# Designing a nanobody against an IrrE N-terminal-like domain-containing protein

The target, from Micrococcales: MVDYAEGEGLLIASRSIGRHHGRYLHNKNLIILSNRITGPQAISVLAHELGHWHYGDADLEGIHTRDVEERAWRWAARLLVGPDQYAAAEHAVGPHLGAIARELGVTRQLIEAWSPHAVPHTTWRAA

The starting nanobody (VHH), numbered sequentially rather than by an antibody scheme: DVQLVESGGGLVQPGGSLRLSCAASESISSWGLIAWYRQGPGEQRELVAVISGIGNTYYADSVKGRFTISRDNAKNMVYLLMSNLRPEDTAVYYCNRLGGGPWGQGTQVTVSS

All structures and outcomes here are computed predictions, and no binding was measured.

## Step 1: G99→L

The binder's G99, in CDR3, only grazes target I12 and L46. With leucine there, the design ranks far lower and has no reliably predicted complex. That leaves no contacts to explain the drop, and the starting design remains the parent.

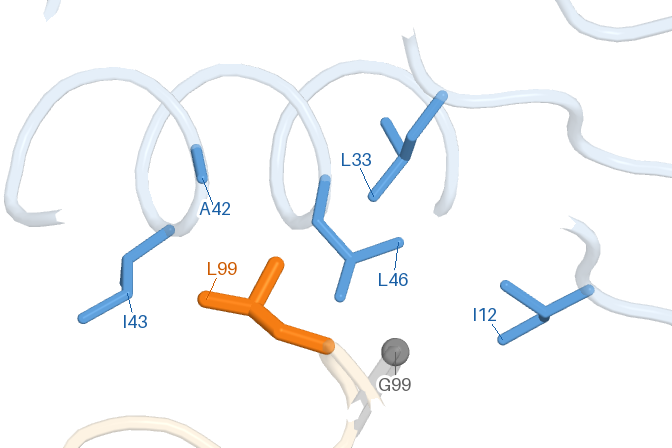
G99→L near target I12, I43 and L46, with the old side chain gray, the new one orange and target residues blue. These views use one predicted model apiece and draw its polar contacts as dashes; the discussion ignores those that don't recur across predictions.

## Step 2: G32→A/Y59→G

Binder G32 in CDR1 brushes target I43, while Y59 in CDR2 has no consistent contact. Together the mutations are predicted to strengthen binding greatly, giving a new parent.

A32 sets its methyl against target I43, and G59 makes a backbone-to-backbone hydrogen bond with target R125. Binder Y58 also reaches R125, and binder K64 meets target W124. Better hydrophobic contact and a closer approach to the target's tail may both help, but their shares cannot be separated.

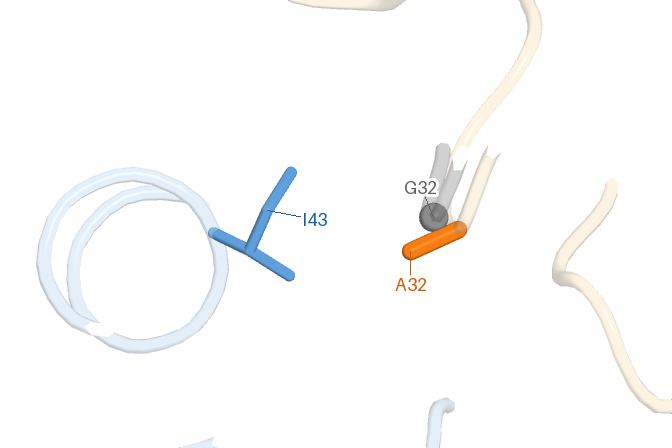
G32→A beside target I43.

## Step 3: Y58→W

In CDR2, binder Y58 lies against target W53, H54, W75, W124 and R125, and hydrogen-bonds to H54. Tryptophan ranks much lower and is dropped. No dependable pose emerges, though the larger ring may simply not fit among these bulky neighbors.

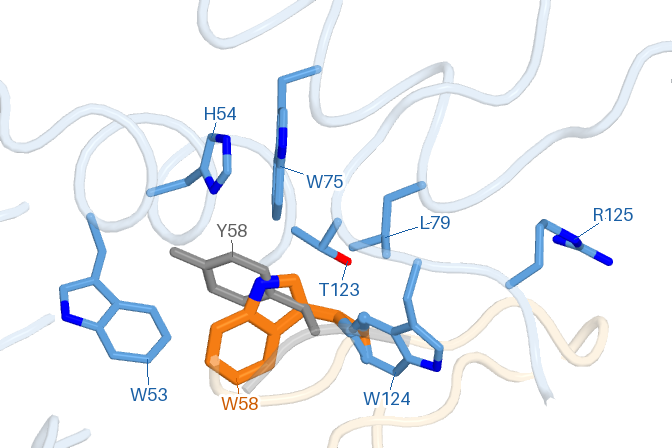
Y58→W among target W53, H54, W75 and W124.

## Step 4: I54→V/N56→S

Both positions are in CDR2. Binder I54 contacts target L80, V81 and Q85, while N56 hydrogen-bonds to the backbone of target R78 and touches P120. The pair is predicted to weaken binding sharply, so the parent stays.

V54 no longer reaches V81, and S56 rests on target L79 without the R78 bond. Both side chains are shorter, so lost reach is plausible, but neither can be blamed individually.

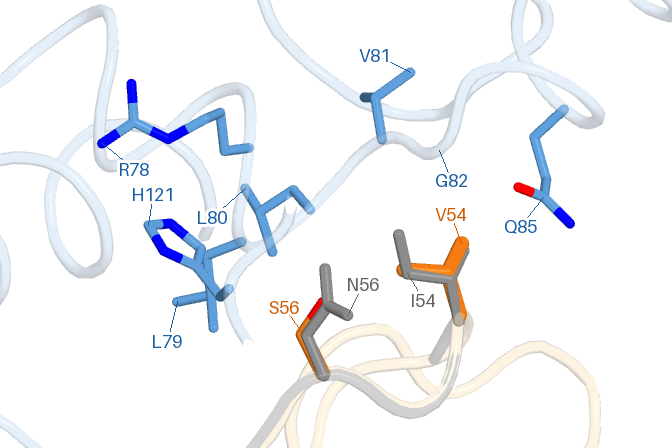
I54→V/N56→S with target R78, L79, L80, V81 and Q85.

## Step 5: I54→N

Binder I54, against target L80, V81 and Q85, now changes alone. This design ranks far below the parent and is set aside.

N54 hydrogen-bonds to the L80 backbone and, through its own backbone, to Q85, but loses the nonpolar contact with L80 and V81. Binder Q44, Y58 and L98 also lose touch with target L11, R125 and L50, respectively. The new bonds probably cannot repay the cost of taking an amide out of water and giving up hydrophobic packing.

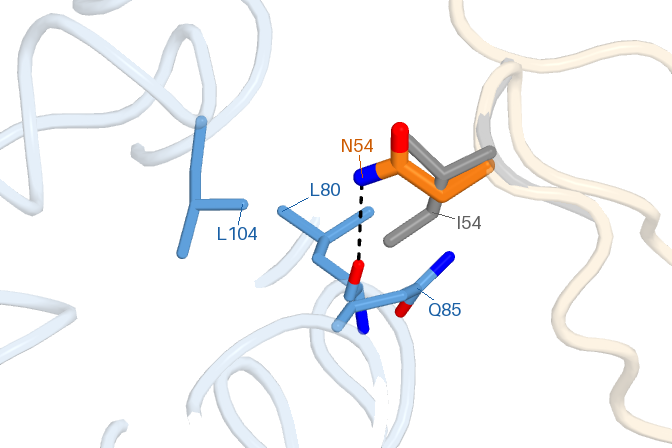
I54→N near target L80 and Q85, with the old binder laid onto the new pose.

## Step 6: G99→L

The mutation from step 1 returns on a parent carrying A32 and G59, where binder G99 just skims target L46. This time it is predicted to strengthen binding and is kept.

L99 nestles against target L33 and L46, and binder N56 gains contact with target H121. Leucine likely covers hydrophobic surface that glycine left open. The contacts don't explain the reversal, but the mutation's effect evidently depends on the rest of the binder.

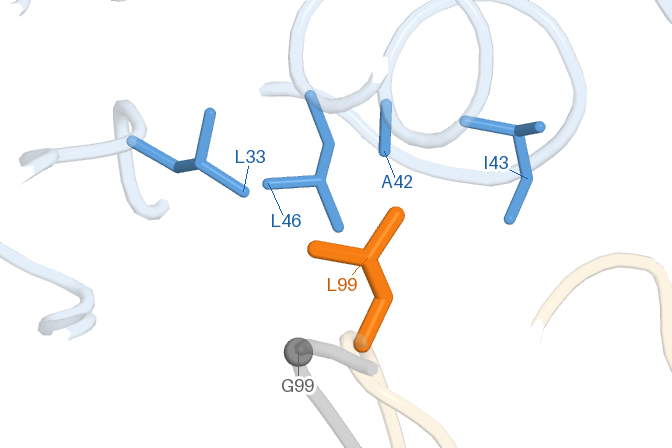
G99→L beside target L33, A42, I43 and L46.

## Step 7: L33→Q

The binder's own L33, in CDR1, sits against target L46 and L80. Glutamine ranks far lower, and the parent keeps leucine. The complex cannot be placed with confidence, perhaps because an amide is a poor partner for these leucines.

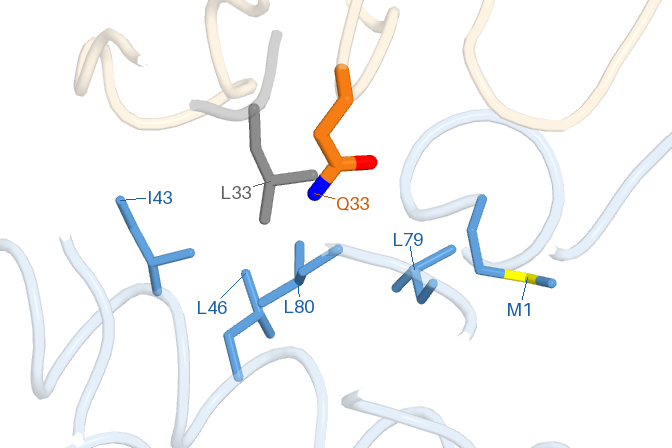
Binder L33→Q near target I43, L46 and L80.

## Step 8: I54→Q

Glutamine replaces binder I54 at its contact with target L80, V81 and Q85. Binding is predicted to weaken greatly, and the mutation is discarded.

Q54 holds on only to Q85, including a backbone hydrogen bond, and the pose shifts. Binder framework residues E46 and L47 lose their hydrogen bonds to the backbone of target G9 and L10, and binder S52 stops leaning on target L79. As with asparagine, a polar group seems ill suited here.

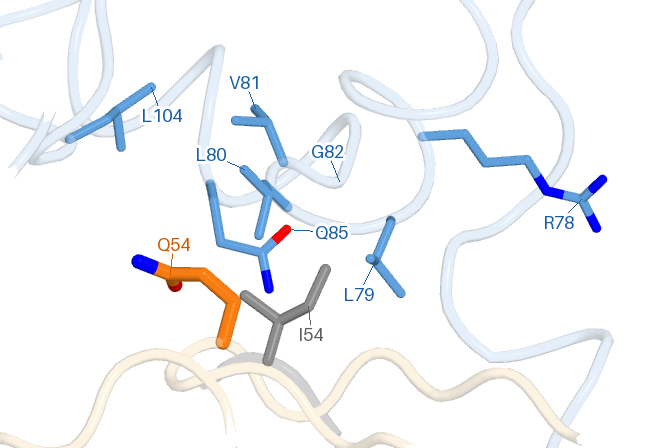
I54→Q with target L80, V81 and Q85.

## Step 9: Y58→V

Binder Y58 touches target W53, H54, W75 and T123 through R125, with a hydrogen bond to H54. Valine ranks higher and joins the parent.

V58 contacts just W53 and W75, so the H54 bond is dispensable. A compact hydrophobic group may fit these tryptophans more comfortably than a ring, which would also account for step 3. More contacts need not mean a better design.

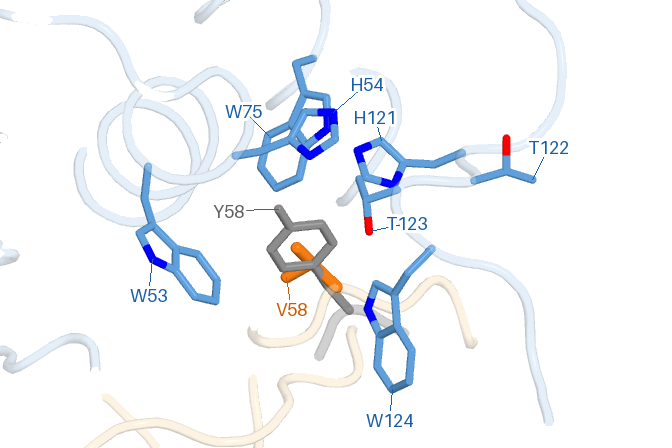
Y58→V beside target W53, H54 and W75.

## Step 10: S52→G/V58→I

In CDR2, binder S52 touches target L79 and hydrogen-bonds to its backbone, while V58 meets target W53 and W75. A large predicted weakening of binding follows, leaving the parent unchanged.

G52 loses the bond and hardly reaches L79, while I58 keeps both tryptophans and adds target H54. The missing hydroxyl is a reasonable suspect, but crowding by isoleucine could contribute too.

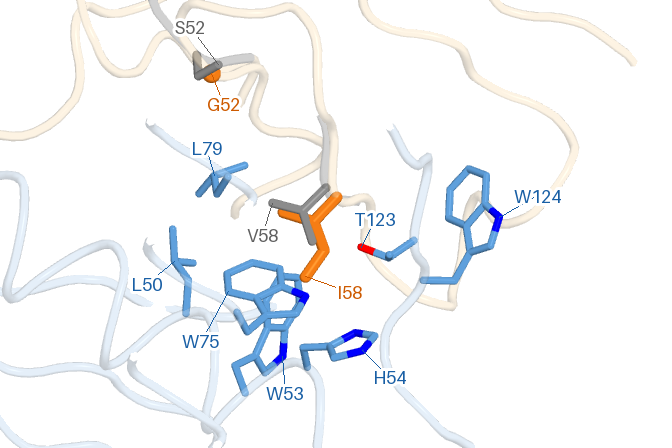
S52→G/V58→I with target W53, H54, W75 and L79.

## Step 11: L99→I

Binder L99 now rests on target A42, I43 and L46. Isoleucine ranks about level with it, so leucine stays. I99 touches the same residues, suggesting that this patch cares little about where the side chain branches.

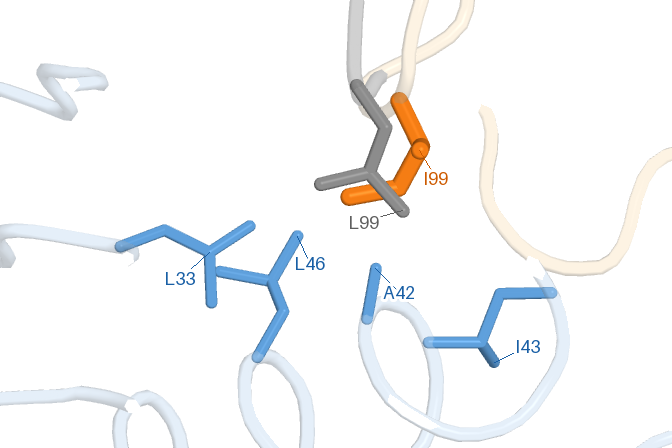
L99→I against target A42, I43 and L46.

## Step 12: I54→Y

Tyrosine takes the place of binder I54 against target L80, V81 and Q85. The result ranks lower and is not kept.

Y54 retains L80 and Q85 but misses V81, and binder L47 loses target I12. A flat ring probably matches this site less well than a branched aliphatic chain.

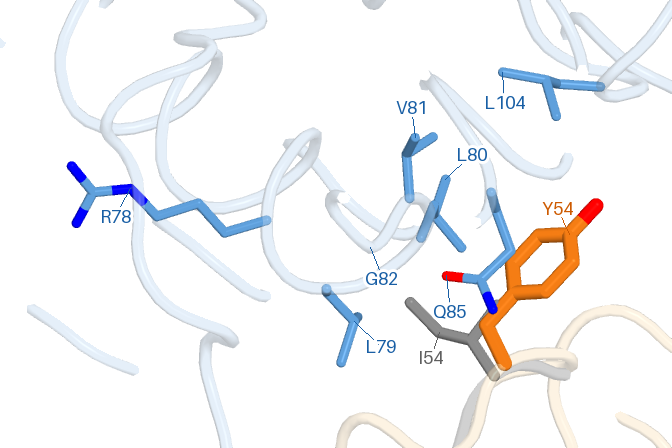
I54→Y near target L80, V81 and Q85.

## Step 13: G59→D

Binder G59 makes only glancing contact with target W53 and W124 in this parent. Aspartate leaves predicted binding essentially unchanged and is not adopted.

D59 still brushes W53, and binder I54 picks up target L79. Position 59 appears peripheral enough to tolerate a charge.

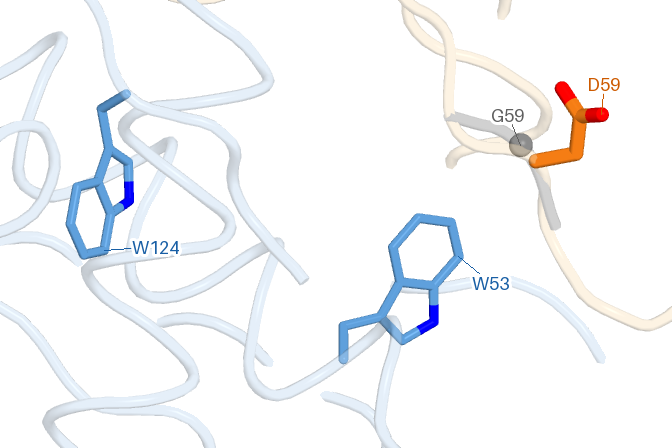
G59→D near target W53 and W124.

## Step 14: L33→M/I54→V

Binder L33 contacts target L46 and L80, and binder I54 contacts target L80, V81 and Q85. The double mutant ranks about the same, and the parent stands.

M33 keeps leucine's partners and adds target I43 and A47, while V54 again gives up V81. Both mutations may be harmless, or a gain may offset a loss. Valine's acceptability here casts suspicion on N56→S in step 4, although the backgrounds differ.

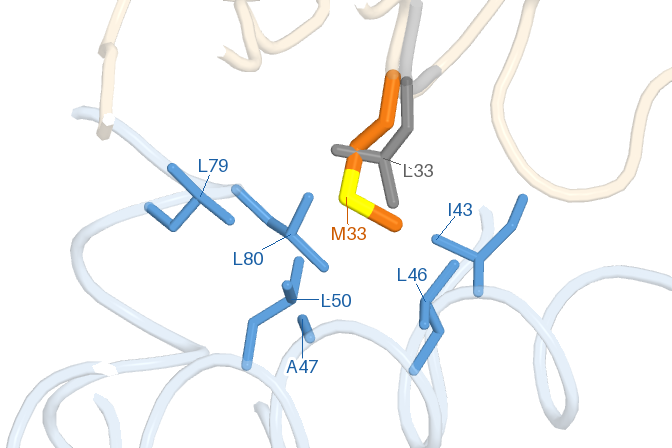
Binder L33→M among target I43, L46, A47 and L80.

## Step 15: S52→D

Aspartate replaces binder S52, which is hydrogen-bonded to the backbone of target L79. It ranks much lower and is rejected, with no trustworthy complex to inspect. If serine donates its bond to a backbone carbonyl, a carboxylate could not take over, and would also put a charge beside a leucine.

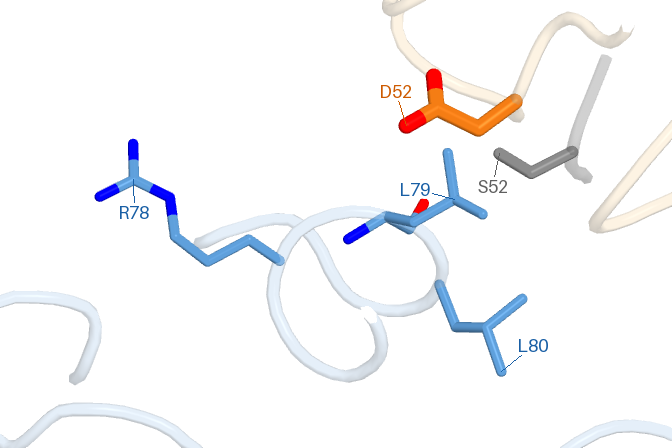
S52→D beside target R78, L79 and L80.

## Step 16: I54→F

Binder I54, still against target L80, V81 and Q85, becomes phenylalanine. Predicted binding weakens sharply, so isoleucine remains.

F54 touches only Q85, and binder A60 loses target W53. Hydrophobicity alone seems insufficient without the right shape. Phenylalanine loses the L80 contact that tyrosine kept, which may be why it costs more.

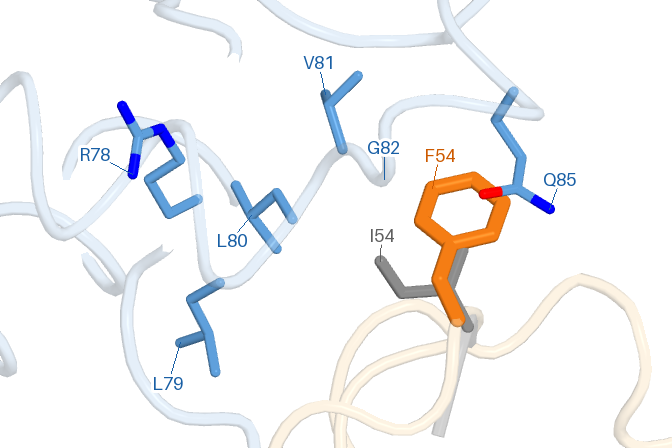
I54→F near target L80, V81 and Q85.

## Step 17: V58→G

This mutation removes the side chain of binder V58, which lies against target W53 and W75. The design ranks lower and does not replace the parent.

G58 only skims target W75 and L79, and the pose moves. Binder E46 and L47 lose their hydrogen bonds to target G9 and L10. Binder R45 pairs with the L10 backbone instead, and binder L98 gains target I12. Some bulk at position 58 probably keeps the nanobody seated.

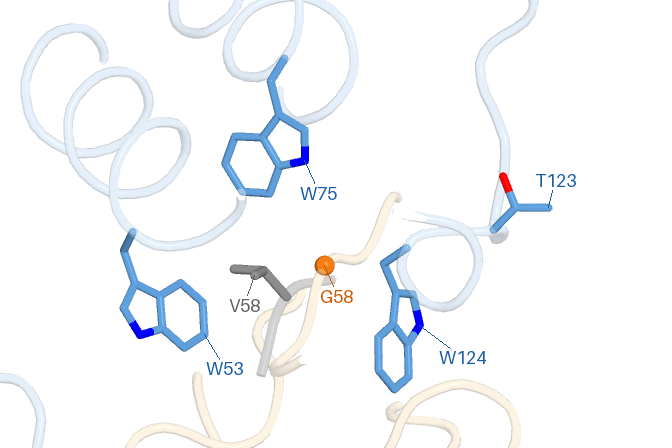
V58→G beside target W53 and W75.

## The final design and what the target wants

The best design comes from step 9 and carries G32→A/Y58→V/Y59→G/G99→L. It ranks far higher than the start, and its interface is predicted with confidence.

Final sequence: DVQLVESGGGLVQPGGSLRLSCAASESISSWALIAWYRQGPGEQRELVAVISGIGNTVGADSVKGRFTISRDNAKNMVYLLMSNLRPEDTAVYYCNRLLGGPWGQGTQVTVSS

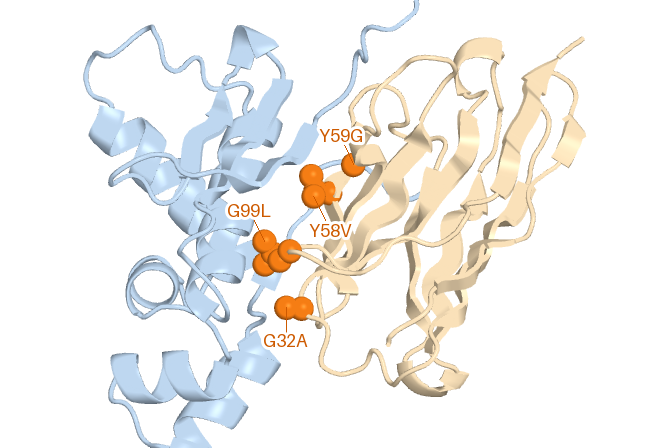
The final complex, with the target pale blue, the binder pale orange and side chains that differ from the start as orange spheres.

The predictions favor aliphatic side chains over the target's helical patch at A42, I43 and L46. Binder A32, L33, L98 and L99 cover it. Isoleucine serves equally well at 99, and methionine is tolerated at 33 alongside V54. Leucine at 99 helps only in the background with A32 and G59.

In CDR2, they favor isoleucine at binder position 54 against target L80, V81 and Q85, and valine at 58 against target W53 and W75. Small polar residues appear to suit the target's exposed backbone, with binder S52 bonding to L79 and N56 to R78, though N56 is never changed alone. Position 59 accepts glycine or aspartate.

The framework contributes too. Binder E46 and L47 hydrogen-bond to the backbone of target G9 and L10, while binder Q44, A60 and K64 touch target L11, W53 and W124, respectively. These positions are untested, but several lower-ranking designs lose some of their contacts.

The predictions argue against amides at binder positions 33 and 54, aspartate at 52, aromatic rings at 54 and 58, and glycine at 58. Overall, they favor well-fitted hydrophobic side chains of modest size, with the hydrogen bonds to the target's backbone left intact.